# Fitting a helical minibinder to a STAS domain

How do you cover a greasy patch of protein without stranding the polar groups scattered through it? That was the problem posed by our target, a STAS domain-containing protein from Streptomycetaceae. Its site mixed methionine, leucine, valine and phenylalanine with histidines, aspartates and exposed backbone, all of which pay a price when they lose water and gain no partner.

The target sequence: MHVTTLIDATTAWIIPDGEIDQGALPKLHAVLEALPQDVTELVWDLQSTPFMDMAGLHLLVDPQPPTHPRHITVTGMHPQPLHLLHTAAQVFPTLGFTELLPDARAHEAA

The starting minibinder, 82 residues long: SLSREEKEQYFAEAMERPRVRALWERLKRKHGLSPEQQAEVVEKAMKLVVNMAEGEEASPAALDRFERYALTALEDFAEHLN

The predicted pose of the binder on its target:
């Protein structure tokens, strides 16, 4: 898996190329650990990620920063990752999944 | 690729496998789940597995992957039970 990382001020853009499953997690963890500690905003750009599982989804929501939480956003979701996020938000309404949903209509109950 | 009903059937078959049954019995005991709670957990796990199985095709190897999906979904729900 190739991951492009772009940092602008305190915002990091993380752009994985390929599927995000258990096999991808070591690379993504390494990318997260390499981020400067002054990064406070994290953007997952999933334009090249057609598939994701629950292990991947948990990493997106809680990337486990070393000192304090970063603000997390997600863009570019393909249909399968989006459907998984919607389903996870239904099943686990208190775990922050709803906050990542990009569609205001899917989010209107909040 | 598999229909929603076919994915649900694969999930039901995966739940009969020894590793999944053993995990499920442990979770039921650990959390003291009532019959109603057991049904809710299984339904939620099935919803997650159906989404994880997007694009799966019918094959003997698919059942092995559904076993892994079921183990992941059951463990995840148990760890984040509200």
């Amino acid at each position: 898996m190739h991951v492009t990382t772009l940092i602008d001020a305190t915002t990091a853009w993380i752009i994985p190329d390929g599927e995000i499953d258990q096999g991808a997690l070591p690379k993504l963890h390494a990318v997260l650990e390499a981020l400067p500690q002054d990064v406070t905003e994290l953007v997952w750009d999933l334009q090249s990620t057609p598939f994701m599982d629950m292990a991947g989804l948990h990493l997106l929501v809680d990337p486990q920063p070393p000192t304090h939480p970063r603000h997390i956003t997600v863009t570019g979701m393909h249909p399968q990752p989006l459907h998984l996020l919607h389903t996870a938000a239904q099943v686990f309404p208190t775990l922050g999944f709803t906050e990542l949903l990009p569609d205001a209509r899917a989010h209107e109950a909040a | 690729s598999l229909s929603r009903e076919e994915k649900e059937q694969y999930f039901a078959e995966a739940m009969e496998r020894p590793r999944v049954r053993a995990l499920w019995e442990r979770l039921k005991r650990k959390h003291g789940l009532s019959p109603e709670q057991q049904a809710e957990v299984v339904e939620k796990a099935m919803k997650l597995v159906v989404n994880m199985a997007e694009g799966e095709e019918a094959s003997p190897a698919a059942l092995d992957r559904f076993e892994r999906y079921a183990l992941t979904a059951l463990e995840d729900f148990a760890e984040h039970l509200n």

All structures and binding effects here were computed with a model, and none was measured. Each round made one mutation in the reference, meaning the best design so far, and ranked the variant against it.

## Helix 3 and its neighbors

The binder faced the target with helices 3 and 4. Round 1 changed lysine 47 to proline in helix 3, where the lysine only grazed the target's Thr87. In the prediction, this seemed to hurt binding. The variant could not be placed reliably, perhaps because proline lacks the backbone NH that a helix needs.

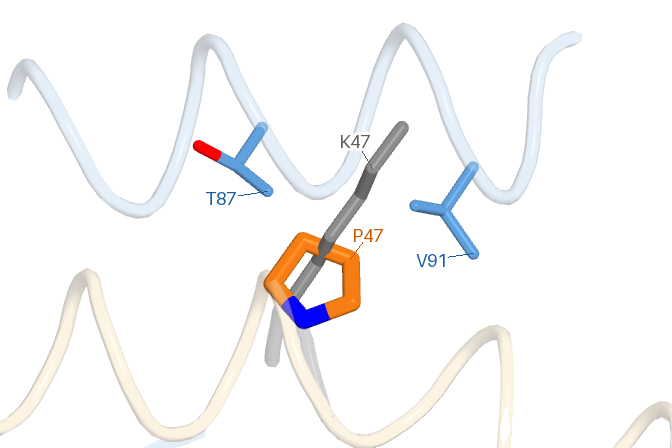
Lysine 47 to proline near target Thr87 and Val91, with the old side chain gray, the new one orange and target residues blue. Throughout, dashed lines are the polar contacts of just the one model drawn; a bond that most other predictions lack is treated as absent in the text.

Round 2 changed asparagine 51 to alanine, one turn along. The asparagine lay against target Leu84, with a hydrogen bond to Thr87 and a backbone hydrogen bond to Gln80. Predicted binding went sharply upward, and this became the reference. Ala51 nestled against target His83, Leu84 and Thr87, although the binder's Leu48 lost touch with target Met54. A snug methyl group was apparently worth more here than those hydrogen bonds.

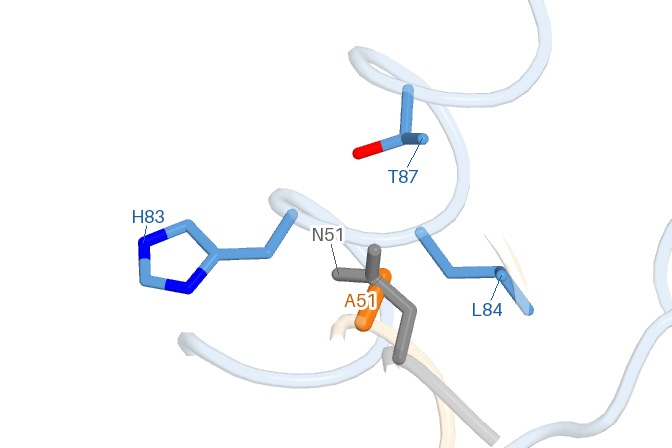
Asparagine 51 to alanine, with target His83, Leu84 and Thr87.

With Ala51 carried forward, round 3 changed tyrosine 69 to glutamate on neighboring helix 4, where the ring had rested on target Phe51. The computed call was strongly unfavorable. Glu69 hydrogen-bonded to the backbone of target Met54 but sat close to Asp53, so repulsion between like charges probably contributed. The binder's Met52 also traded target Met54 and Leu84 for Phe51.

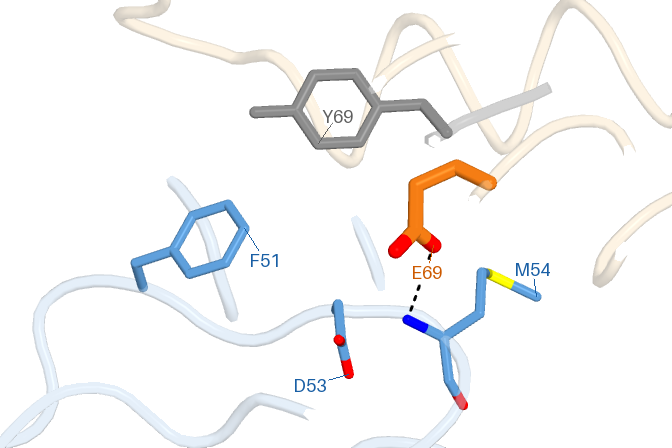
Tyrosine 69 to glutamate, with target Phe51, Asp53 and Met54.

Round 4 changed glutamate 54 to asparagine in the loop after helix 3, where the glutamate touched target Gln80. This seemed neutral for modelled binding, and the reference stayed. Asn54 kept Gln80 and also reached target His83, suggesting that neither the charge nor the added contact mattered much.

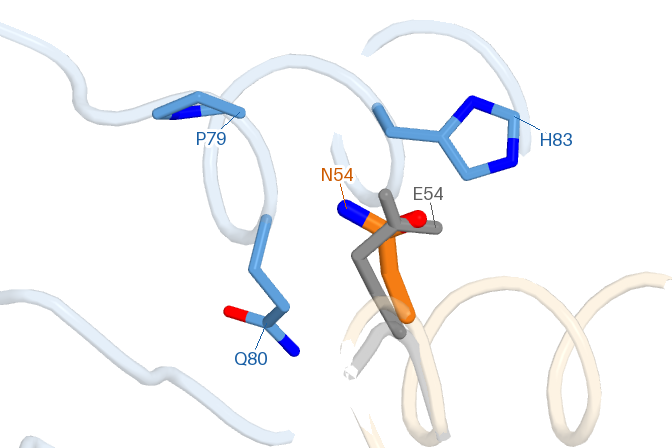
Glutamate 54 to asparagine, with target Pro79, Gln80 and His83.

Round 5 changed leucine 48 to tyrosine. In the reference, this helix 3 leucine sat against target Thr87, Ala88 and Val91. The direction of predicted binding was steeply downward. No dependable arrangement of the complex emerged, but a long, rigid ring with a polar tip may have been too much for that space.

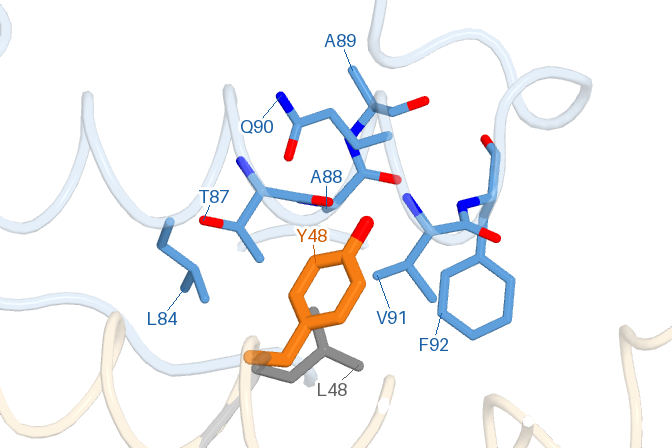
Leucine 48 to tyrosine, laid onto the reference pose, with target residues including Thr87, Ala88 and Val91.

Round 6 changed leucine 48 to tryptophan, offering those same target residues a broad double ring. The call on predicted binding was heavily unfavorable, again without a trustworthy pose. Extra hydrophobic surface helps only when it fits, and here it presumably did not.

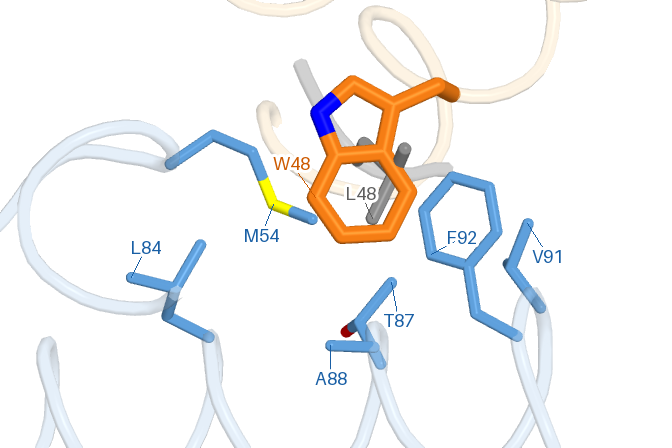
Leucine 48 to tryptophan, with target residues including Met54, Ala88 and Val91.

Round 7 changed lysine 47 to isoleucine, at the position that skimmed target Thr87. This seemed to weaken modelled binding. Ile47 only brushed Thr87 and Val91, while the binder's Leu48 came away from target Thr87 and Ala88. The cost may therefore have come from unsettling a neighbor.

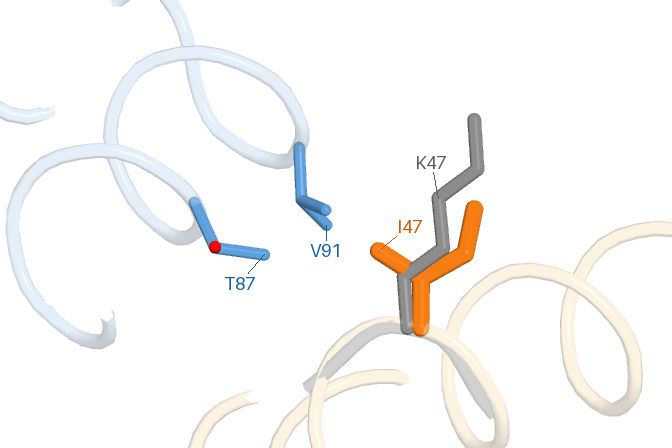
Lysine 47 to isoleucine, with target Thr87 and Val91.

Round 8 changed glutamate 54 to alanine, trimming the loop residue beside target Gln80. Predicted binding showed no real movement, so the glutamate stayed. Even alanine maintained the contact, which suggested that this position asked little of its side chain.

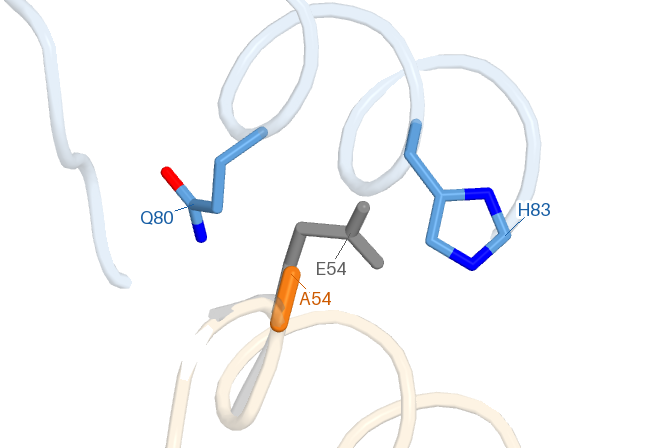
Glutamate 54 to alanine, with target Gln80 and His83.

## Around the target's Phe51 to Met54 stretch

Round 9 changed methionine 52 to alanine on the binder's helix 3. The methionine spanned target Asp53, Met54 and Leu84 and made a backbone hydrogen bond with Gln80. The computed verdict was strongly unfavorable. The model settled on no reliable pose, plausibly because a methyl group could not bridge the two parts of the site.

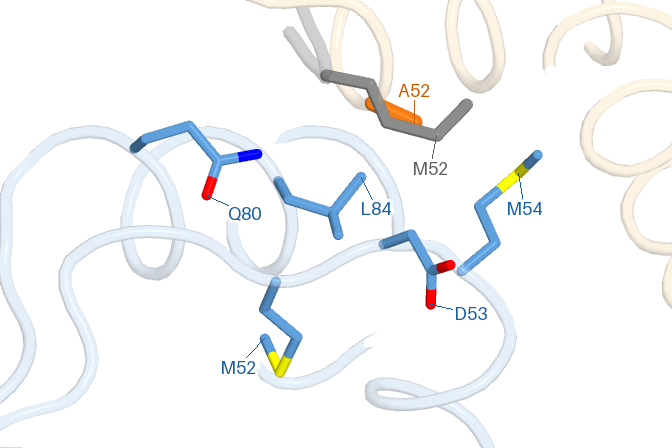
Methionine 52 to alanine, with target residues including Asp53, Met54 and Leu84.

Round 10 changed tyrosine 69 to valine, putting a short, branched group in place of the ring on target Phe51. That seemed to hurt predicted binding. Val69 found no lasting contact, and the binder's Thr72 lost target Met54. Together with the glutamate result, this suggested that the ring's reach mattered.

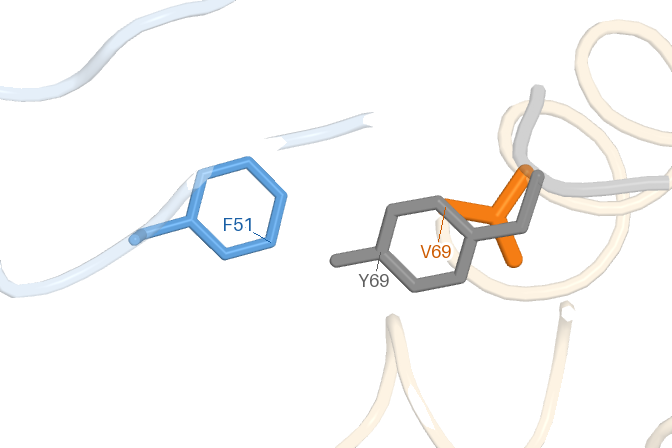
Tyrosine 69 to valine, with target Phe51.

Round 11 changed leucine 48 to phenylalanine, a purely hydrocarbon ring where the leucine met target Thr87, Ala88 and Val91. Expected binding headed far downward, and the binder's placement was uncertain. With no hydroxyl to blame this time, size and shape became the likelier explanation for all three aromatics.

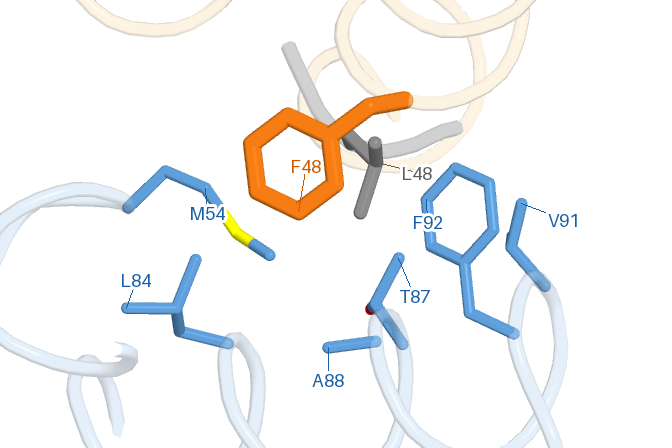
Leucine 48 to phenylalanine, with target residues including Thr87, Ala88 and Val91.

Round 12 changed methionine 52 to serine, replacing the binder's link to target Asp53, Met54 and Leu84 with a small polar group. The predicted effect was unfavorable. Ser52 kept only the backbone hydrogen bond with target Gln80, so lost packing was the probable cost. The contacts did not explain why serine suffered less than alanine.

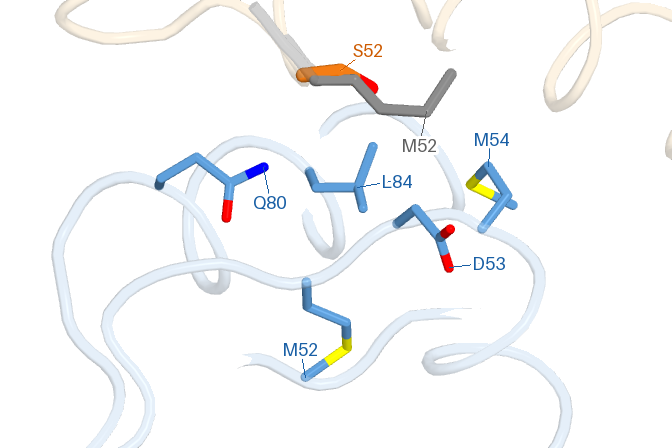
Methionine 52 to serine, with target residues including Met54, Gln80 and Leu84.

## Both helices around the target's Met54 and Leu84

Round 13 changed threonine 72 to isoleucine on helix 4, where the threonine leaned on target Met54. Modelled binding seemed about the same, and the mutation was not kept. Ile72 touched target Asp53 instead, while the binder's Leu48 regained Met54, possibly an even trade.

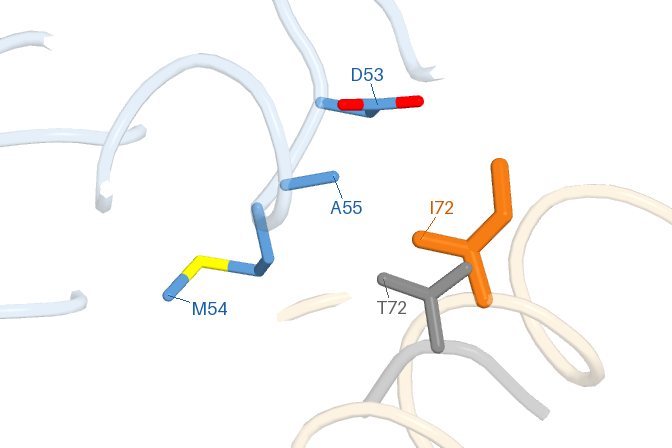
Threonine 72 to isoleucine, with target Asp53, Met54 and Ala55.

Round 14 changed aspartate 76 to leucine, a turn farther along helix 4. The aspartate contacted target Met54, His58 and Phe92, hydrogen-bonding to the histidine. The predicted direction for binding was downward. Leu76 touched the same residues but could not make that bond, which was the likeliest reason.

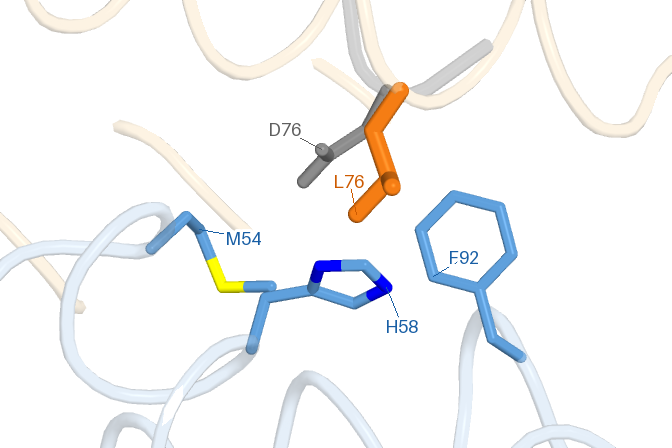
Aspartate 76 to leucine, with target Met54, His58 and Phe92.

Round 15 changed methionine 52 to lysine, keeping a long, flexible chain where the binder met target Asp53, Met54 and Leu84. The computed call was strongly unfavorable, with no convincing pose. You might imagine lysine pairing with Asp53, but the cost of burying its charge beside two hydrophobic residues probably dominated.

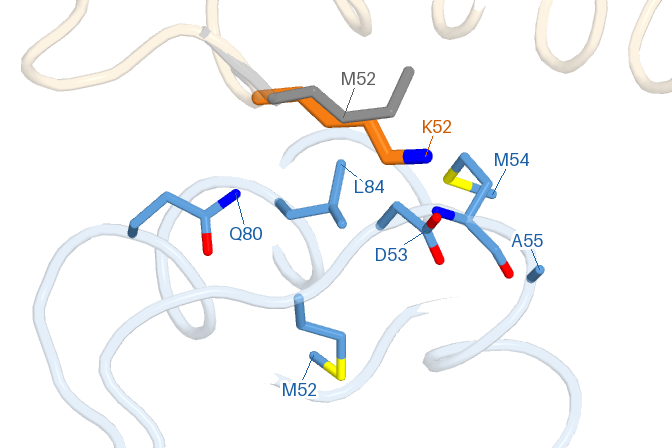
Methionine 52 to lysine, laid onto the reference pose, with target residues including Asp53, Met54 and Leu84.

Round 16 changed alanine 51 to threonine, at the spot bounded by target His83, Leu84 and Thr87. This seemed to hurt predicted binding badly. Thr51 recovered the backbone hydrogen bond with target Gln80 and kept His83 and Leu84, but lost Thr87. Like the original asparagine, it may have been too large or too polar to sit comfortably.

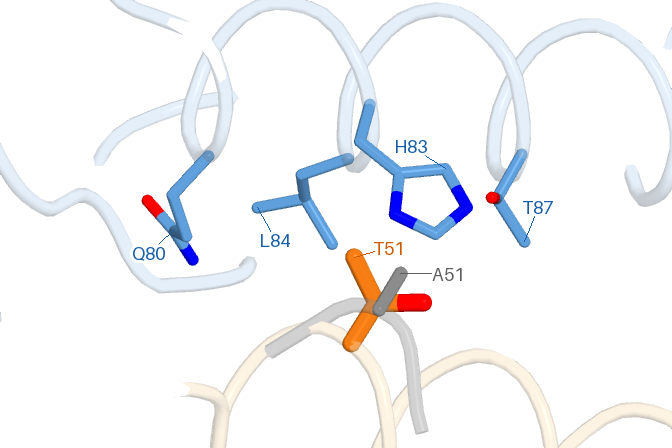
Alanine 51 to threonine, with target Gln80, His83, Leu84 and Thr87.

Round 17 changed threonine 72 to serine, taking one methyl group off the residue that leaned on target Met54. Computed binding moved sharply upward, giving a new reference. Ser72 hydrogen-bonded to the backbone of Met54, while the binder's Leu48 regained that methionine and its His80 reached target His58. Removing the branch, which threonine and isoleucine shared, may have let the helix settle closer and the hydroxyl find its partner.

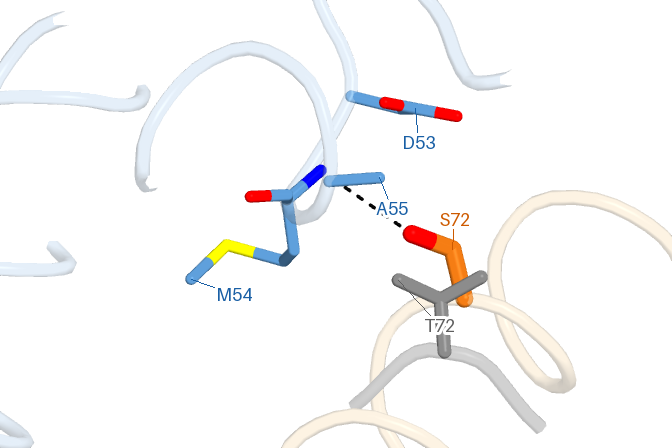
Threonine 72 to serine, with target Asp53, Met54 and Ala55.

With Ala51 and Ser72 in place, round 18 changed aspartate 76 to serine. The aspartate still touched target Met54 and Phe92 and hydrogen-bonded to His58. The call on predicted binding was favorable, and the variant became the reference. Ser76 preserved that bond and both hydrophobic contacts. Set beside the leucine result, this suggested that the hydrogen bond mattered, and that a small, neutral group supplied it more cheaply in greasy surroundings.

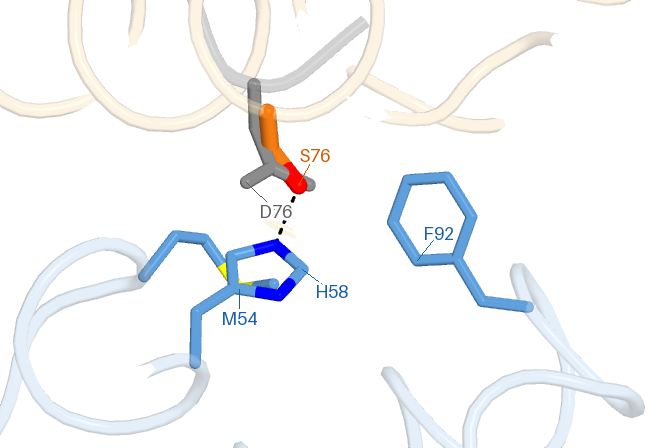
Aspartate 76 to serine, with target Met54, His58 and Phe92.

Round 19 changed leucine 48 to arginine. By then the leucine contacted target Met54 as well as Thr87, Ala88 and Val91. Modelled binding seemed to suffer greatly, and the complex had no well-defined arrangement. Arginine presumably combined the aromatics' excess size with a charge ill suited to this largely nonpolar patch.

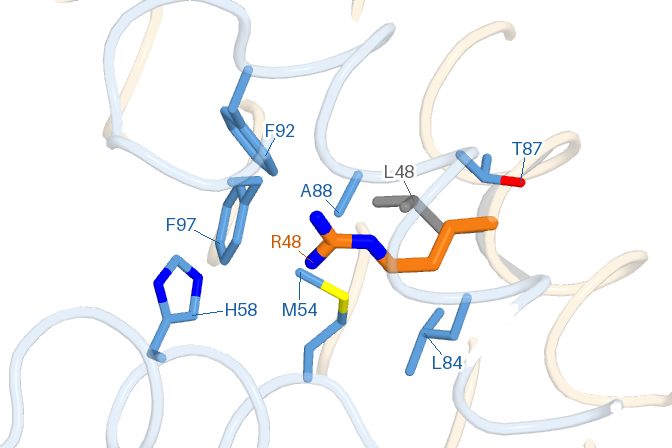
Leucine 48 to arginine, laid onto the reference pose, with target residues including Met54, Thr87 and Ala88.

## The interface as a whole

The best design of the series came from round 18 and ranked far above the start, with a confidently predicted interface. It carried asparagine 51 to alanine, threonine 72 to serine and aspartate 76 to serine.

Its sequence: SLSREEKEQYFAEAMERPRVRALWERLKRKHGLSPEQQAEVVEKAMKLVVAMAEGEEASPAALDRFERYALSALESFAEHLN

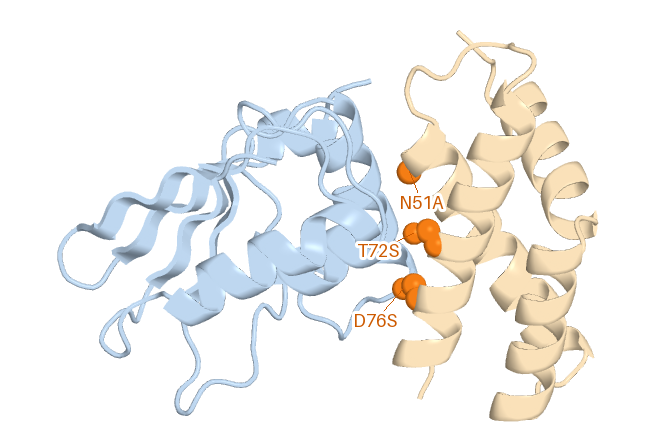
The whole final complex, with the target pale blue, the binder pale orange and the side chains that differ from the start as orange spheres.

So what did this target want from a binder? On helix 3, the predictions favored nonpolar side chains of closely matched size: leucine at 48 against target Met54, Thr87, Ala88 and Val91, alanine at 51 against His83, Leu84 and Thr87, and methionine at 52 reaching from Asp53 to Leu84. On helix 4, they favored tyrosine at 69 against target Phe51, and small, neutral hydrogen-bonding groups at 72 and 76 for the target's Met54 backbone and His58.

Around that core, the binder's Arg68 formed a salt bridge with target Asp21, its Lys44 touched Val91, its Phe77 covered Val91 and Phe92, and its His80 met His58 and Leu95. None of these was varied, so their preferences remained open. Binder position 54 tolerated both replacements tried.

The predictions argued against aromatics or arginine at 48, larger polar residues at 51, shortening or a positive charge at 52, and proline or isoleucine in place of Lys47. They also disfavored giving up the ring at 69, especially for an acid near target Asp53, and giving up the hydrogen bond at 76. Overall, they favored keeping the fitted hydrophobic side chains and setting small residues beside them, with a hydroxyl where the target's Met54 backbone and His58 offered a partner.